# Substitutions in a minibinder against protein-L-isoaspartate O-methyltransferase

Target sequence: MAWRSHGVNNADMVRNLRANGIIKSDAVANAMMAVDRKNYCPYAPYHDSPQSIGYSATISAPHMHAHALERLKNQLTPGEKALDVGSGSGYLTACMAVMLGESGRVVGIEHIPELVNLATKNIKNDNSNLLTERIKLIVGDGRQGYPSEAPFNAIHVGAAAPNLPQTTDSSTDEIYRQMVHHTLSP

Starting binder sequence: MKEIKIDFQLSPPKTKKERLEEMKMMLEITKQILKSQLKKSKSPSQKKQAKKKIKDIEKLIEKVEKLL

The predicted pose of the binder on its target:
């Protein structure tokens, strides 16, 4: 039921994502409840679709964020460290920080300085306590990672794009499925 | 022992070539991150995991390059 899990407020969105089987764990539900999407998405924030956030960038649909958090949930546990390459609006970065708890830490890397400023503002509006020691946002080339705080056991690598998902040919899809299997295998 | 896990989120490119180039870029970024973690890790199990994932990533890069 992806693309159909919209809500009228943040709690309704999370409830619908869970009812549709997209959110499967309490940890992910609690994180998405604690991070109010309206602070990261100025237009139609609770619709289950990607939305423009300016700077030729997009915030992913809520169901895509939920899938990412579910795939990483066993690594996004209290006290652990995560790396978010392509932090964009800061939404997923904030969700990861909630799952990691007060003793955890996530580093978000974004190559567009204006997006780092935007993400910082968004998180301040939502929950400024996350920016003290739980989230670090940097302008940088994600290709280098962030060696000074390595290692990270949870790593998210995303690309910002303004376009909706489109199908590709079968050979490209097969390689993508192999990429997903490496993120899901023990 | 915590397993290292990487999650990929592709954008919706318009063409096969654009998709493959994005996938290659993301795989190369991940390879560099894992190499950096290999150098910094003090855990033999984390080093073993990083080495295995680097080998798997290199095979995927080769598959992408053959289709480009």
């Amino acid at each position: 039921m992806a693309w159909r899990s919209h809500g009228v407020n943040n709690a309704d969105m999370v409830r619908n994502l869970r009812a549709n089987g997209i959110i499967k764990s309490d940890a992910v539900a609690n994180a998405m409840m604690a991070v109010d999407r309206k602070n990261y998405c100025p237009y139609a924030p609770y619709h289950d679709s990607p939305q423009s956030i300016g700077y030729s960038a997009t915030i992913s649909a809520p169901h895509m964020h939920a899938h990412a958090l579910e795939r990483l949930k066993n690594q996004l546990t209290p006290g652990e460290k995560a790396l978010d390459v392509g932090s964009g609006s800061g939404y997923l970065t904030a969700c990861m920080a909630v799952m990691l708890g007060e003793s955890g830490r996530v580093v978000g890397i974004e190559h567009i300085p204006e997006l780092v400023n935007l993400a910082t503002k968004n998180i301040k509006n939502d929950n400024s306590n996350l920016l003290t020691e739980r989230i670090k946002l940097i302008v940088g080339d994600g290709r280098q990672g962030y060696p000074s705080e390595a290692p990270f056991n949870a790593i998210h690598v995303g690309a910002a794009a303004p376009n909706l998902p489109q199908t590709t040919d079968s050979s490209t899809d097969e390689i993508y499925r192999q990429m997903v299997h490496h993120t899901l295998s023990p | 022992m915590k397993e290292i896990k990487i999650d990929f989120q592709l954008s919706p490119p318009k063409t096969k070539k654009e998709r493959l180039e994005e996938m290659k870029m993301m795989l190369e970024i991940t390879k560099q991150i894992l190499k950096s973690q290999l150098k910094k890790s003090k855990s033999p199990s984390q080093k073993k995991q990083a080495k295995k994932k680097i080998k798997d990533i290199e095979k995927l890069i080769e598959k992408v390059e053959k289709l480009l």

The target was protein-L-isoaspartate O-methyltransferase, an enzyme that helps repair damaged aspartyl residues in proteins. The site centred on target residues N153 to A159, whose backbone paired with the strand of the 68-residue binder. The binder's first helix lay across target L83, I155, V157, Y176 and M179 and reached the loop around P147, while its second helix rested against target I175 and Q178.

All structures and binding outcomes described here were predicted computationally, not measured. Each trial made substitutions in the running best, initially the starting binder.

## 1. D7V and Q37N

With D7V and Q37N, the modelled interface improved markedly, and both were carried forward. On the binder strand, D7 had formed a salt bridge with target R71 while lying against A68, L72 and H156. Valine gave up the salt bridge but contacted all of these residues and kept the backbone pairing. A nonpolar, β-branched side chain may have suited this partly hydrophobic strand position better than a charge.

In the first helix, N37 kept glutamine's hydrogen bond to the backbone of target F152, and elsewhere binder Q9 gained one to target H156. The effects of the two substitutions could not be separated.

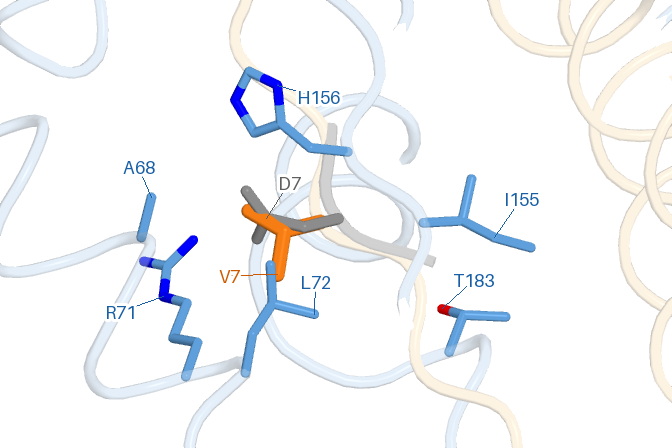
D7V near target A68, R71, L72 and H156, with the old side chain gray, the new one orange and target residues blue. Throughout, dashed lines are the polar contacts of just the one model drawn; the text goes by what most predictions agree on, which may be fewer bonds.

## 2. Q9Y and S36L

The modelled interface deteriorated sharply with Q9Y and S36L. On the binder strand, Q9 had hydrogen-bonded to target H156 and the backbone of M64. Tyrosine rested against M64 without either bond. In the first helix, L36 kept serine's contact with target P147 and added G145. The lost hydrogen bonds offered one explanation, although leucine may also have been a poor match for the loop.

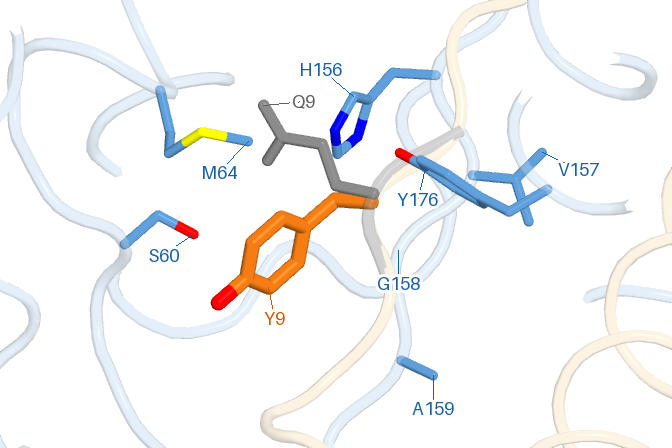
Q9Y beside target M64, H156 and V157.

## 3. Q9E

Q9E left the modelled interface essentially unchanged and was not retained. Glutamate preserved the strand pairing and the hydrogen bond to target H156, and exchanged the bond to the M64 backbone for one to target S60. Similar in size to glutamine and also a hydrogen-bond acceptor, it apparently served about as well.

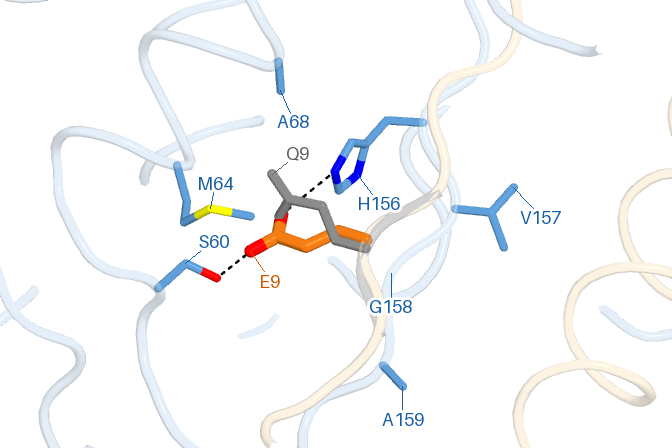
Q9E with target S60, M64 and H156.

## 4. I4S

After I4S, the modelled interface deteriorated. Just ahead of the binder strand, I4 had only grazed target F152, N153, I155 and L184. Serine settled against N153, but binder K2 lost contact with target E80 and N153. Isoleucine may therefore have helped to position the binder's N-terminus despite making little direct contact.

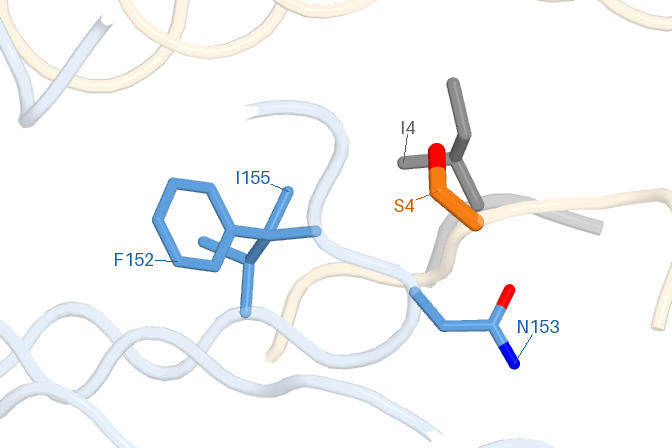
I4S near target F152, N153 and I155.

## 5. K2G and Q9M

Combining K2G with Q9M made the modelled interface deteriorate. In the binder's N-terminal loop, glycine removed a hydrogen bond to target T77 and most of the contact with E80 and N153. M9 lay against target M64, H67, A68 and H156 but lacked glutamine's side-chain hydrogen bonds. Nearby, binder F8 and L10 lost their respective contacts with target M179 and Y176. The loss of polar interactions at either substituted position could have contributed.

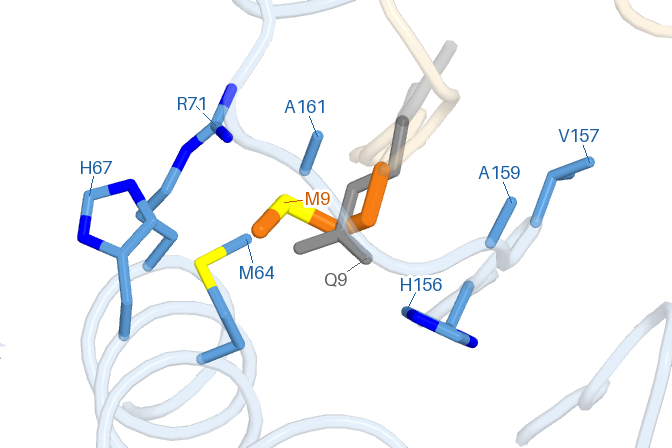
Q9M among target M64, H67 and H156.

## 6. E28A and N37R

E28A and N37R, both in the first helix, caused a large deterioration in the modelled interface. E28 had been in marginal contact with target R143, whereas N37 had touched target P151 and hydrogen-bonded to the F152 backbone. The variant could not be placed reliably on the target, leaving no new contacts to interpret. Arginine may have been too long for the space, but this remained conjecture.

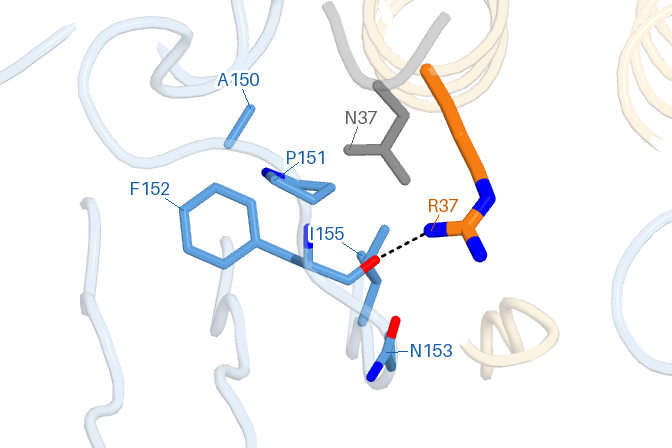
N37R with target P151, F152 and N153.

## 7. R19D and I29M

The modelled interface deteriorated when R19D and I29M were introduced into the first helix. Position 19 traded faint contacts with target T172 and Y176 for a faint one with P162. I29 had fitted against target V85, G142 and R143, of which methionine kept only R143 while reaching V157. The branched side chain possibly filled this patch better, although the charge reversal at position 19 could also have mattered.

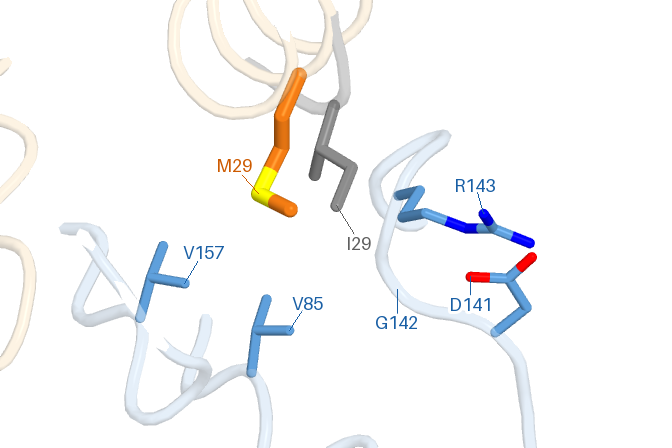
I29M beside target V85, G142, R143 and V157.

## 8. K5H and S11I

With K5H and S11I, the modelled interface deteriorated substantially. On the binder strand, K5 had lain along target L72 and Q75. Histidine lost L72 but hydrogen-bonded to target Q75 and the backbones of R71 and S185. In the following loop, I11 met target A159, which serine had only brushed. These contacts, mostly gains, did not explain so large a decline.

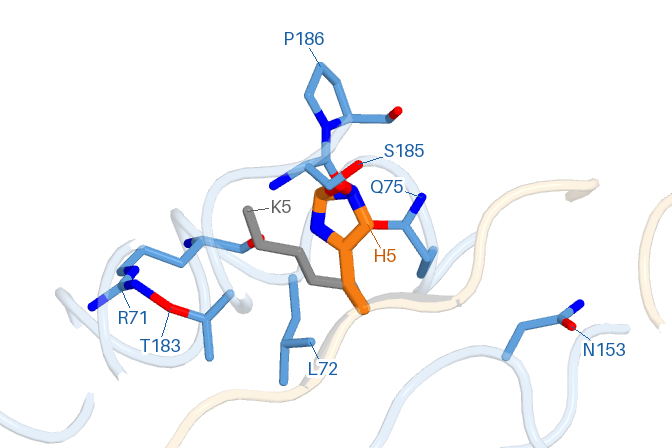
K5H near target R71, L72, Q75 and S185.

## 9. S36D

S36D improved the modelled interface and joined the running best. Like serine, aspartate touched target P147 from the first helix, but it also formed a hydrogen bond to the backbone of Y146. A carboxylate is a good partner for a backbone amide, so this bond probably contributed; the leucine of trial 2 had no side-chain group able to make it. Binder K5 also gained a hydrogen bond to the backbone of target L184.

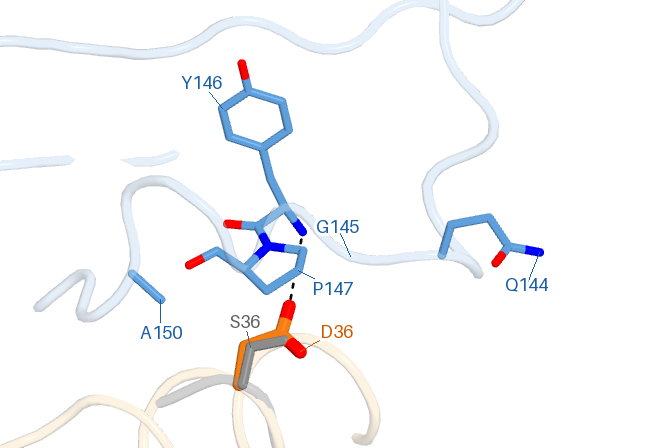
S36D alongside target G145, Y146 and P147.

## 10. L10F and N37D

Pairing L10F with N37D led the modelled interface to deteriorate. In the loop after the binder strand, phenylalanine extended leucine's contact with target Y176 to M179 and V180. D37 kept the hydrogen bond to the backbone of target F152, so the local contacts showed no clear defect. A charge against target P151 and F152 may have been costly to desolvate. Farther away, binder K2 and K5 lost hydrogen bonds to the backbones of target N74 and L184.

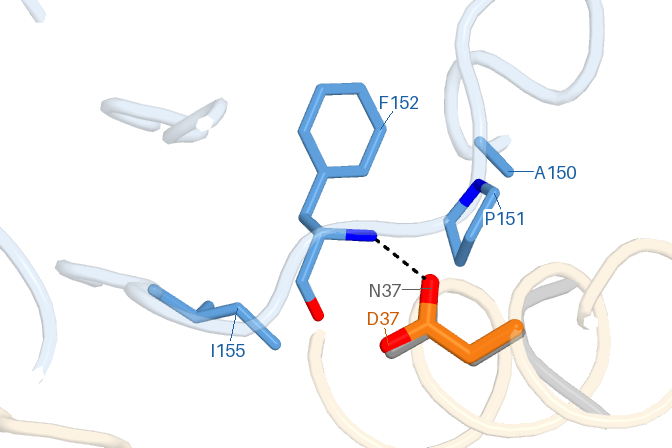
N37D near target A150, P151 and F152.

## 11. L10F and K53I

When L10F was paired with K53I, the modelled interface improved, and both were carried forward. F10 contacted target M179 as well as Y176. In the second helix, K53 had made no stable contact, whereas isoleucine reached target L184. Each thus added hydrophobic contact, though neither was tested alone.

Binder K2 and K5 lost the same hydrogen bonds as in trial 10. The difference between the trials therefore pointed to a cost of N37D, a benefit of K53I, or both.

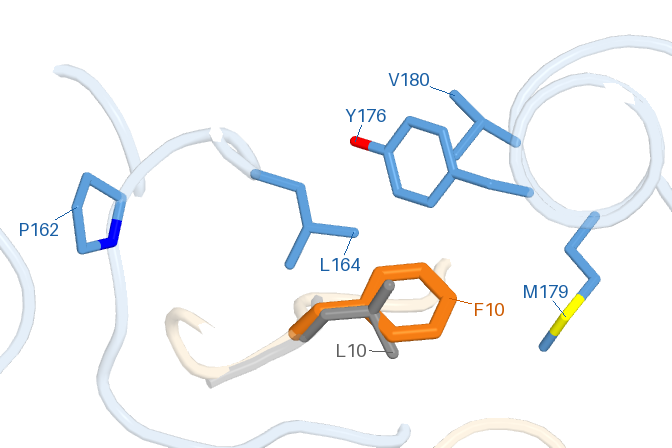
L10F with target Y176, M179 and V180.

## 12. F10M and M26E

The modelled interface deteriorated under F10M and M26E. M10 kept target Y176 but lost M179. In the first helix, M26 had covered target V157 and G158, and glutamate retained only V157. Removing the aromatic ring or placing a charge against a nonpolar surface could each have accounted for the result.

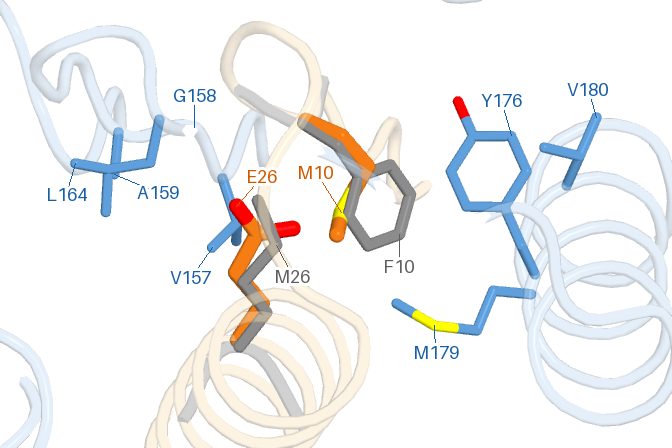
F10M and M26E among target V157, G158, Y176 and M179.

## 13. M26H

M26H made no appreciable difference to the modelled interface, and methionine was kept. Like glutamate, histidine touched target V157 but not G158. The G158 contact thus appeared dispensable, suggesting that the decline in trial 12 arose from the charge, from F10M, or from both.

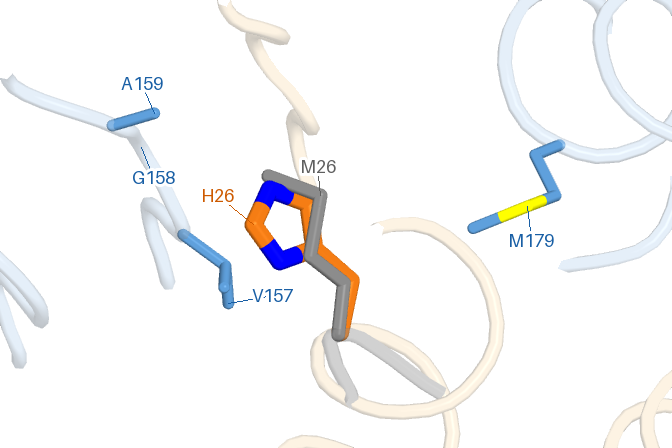
M26H beside target V157 and G158.

## 14. S11G and I33T

The modelled interface held roughly steady with S11G and I33T, and neither was adopted. Glycine loosened the binder loop's contact with target A161. In the first helix, threonine preserved isoleucine's contacts with target L83 and I155, perhaps because both side chains are β-branched.

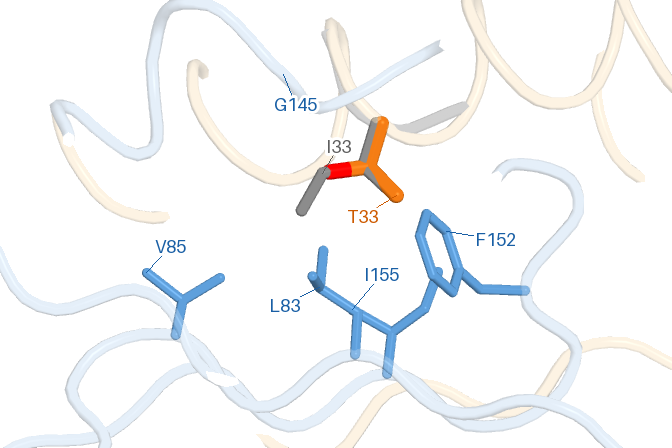
I33T near target L83, V85 and I155.

## 15. I6A and Q32H

Following I6A and Q32H, the modelled interface deteriorated. On the binder strand, I6 had lain against target I155 and L184. Alanine kept the I155 contact but no longer packed against L184, although its backbone hydrogen-bonded to target T183 and L184. In the first helix, H32 retained target R143 and Q144 and added a hydrogen bond to the Q144 backbone, while binder D36 lost its bond to target Y146. The new bonds apparently did not compensate for these losses.

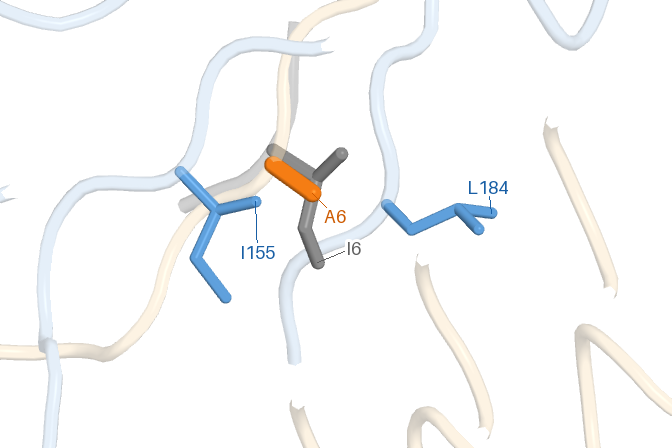
I6A with target I155 and L184.

## The final design

The best design overall came from trial 11 and carried D7V, L10F, S36D, Q37N and K53I. Its modelled interface was predicted with confidence and was greatly improved over that of the starting binder.

Final binder sequence: MKEIKIVFQFSPPKTKKERLEEMKMMLEITKQILKDNLKKSKSPSQKKQAKKIIKDIEKLIEKVEKLL

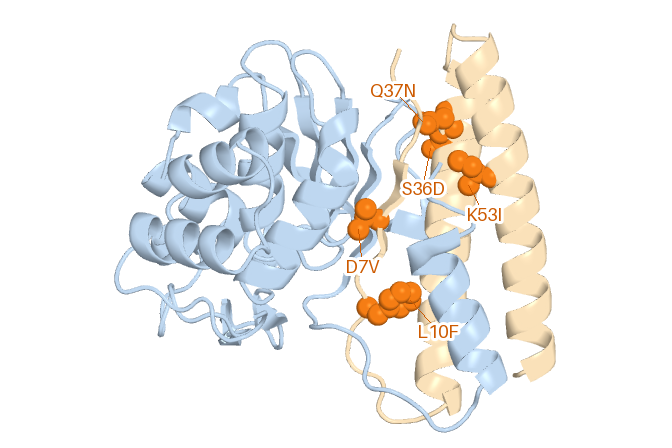
The final complex, with the target pale blue, the binder pale orange and side chains that differ from the start as orange spheres.

## What the predictions favored

The predictions favored a binder strand paired with target N153 to A159 through positions 5, 7 and 9, with hydrophobic side chains around it. In the best design, binder V7 faced target A68 and L72, I6 and I53 met target L184, F10 and M23 covered target Y176 and M179, and I29 and I33 lay against target V85 and L83, respectively. Support for these choices came from contacts and paired substitutions, so their individual weights remained uncertain.

Among polar residues, the predictions favored glutamine or glutamate at binder position 9 for target H156, aspartate at 36 for the backbone of target Y146 and, less certainly, neutral asparagine at 37 for the backbone of target F152. They tolerated histidine at binder position 26, and glycine at 11 together with threonine at 33.

Serine at binder position 4 was disfavored, as was K5H with S11I. So were pairs of substitutions that placed a charge at 26 or 37, removed the side-chain hydrogen bonds at 9, or replaced isoleucine at 6 or 29. Extra contacts alone were an unreliable guide: the predictions favored nonpolar side chains on the target's hydrophobic patches and short polar ones along the backbone of its loop.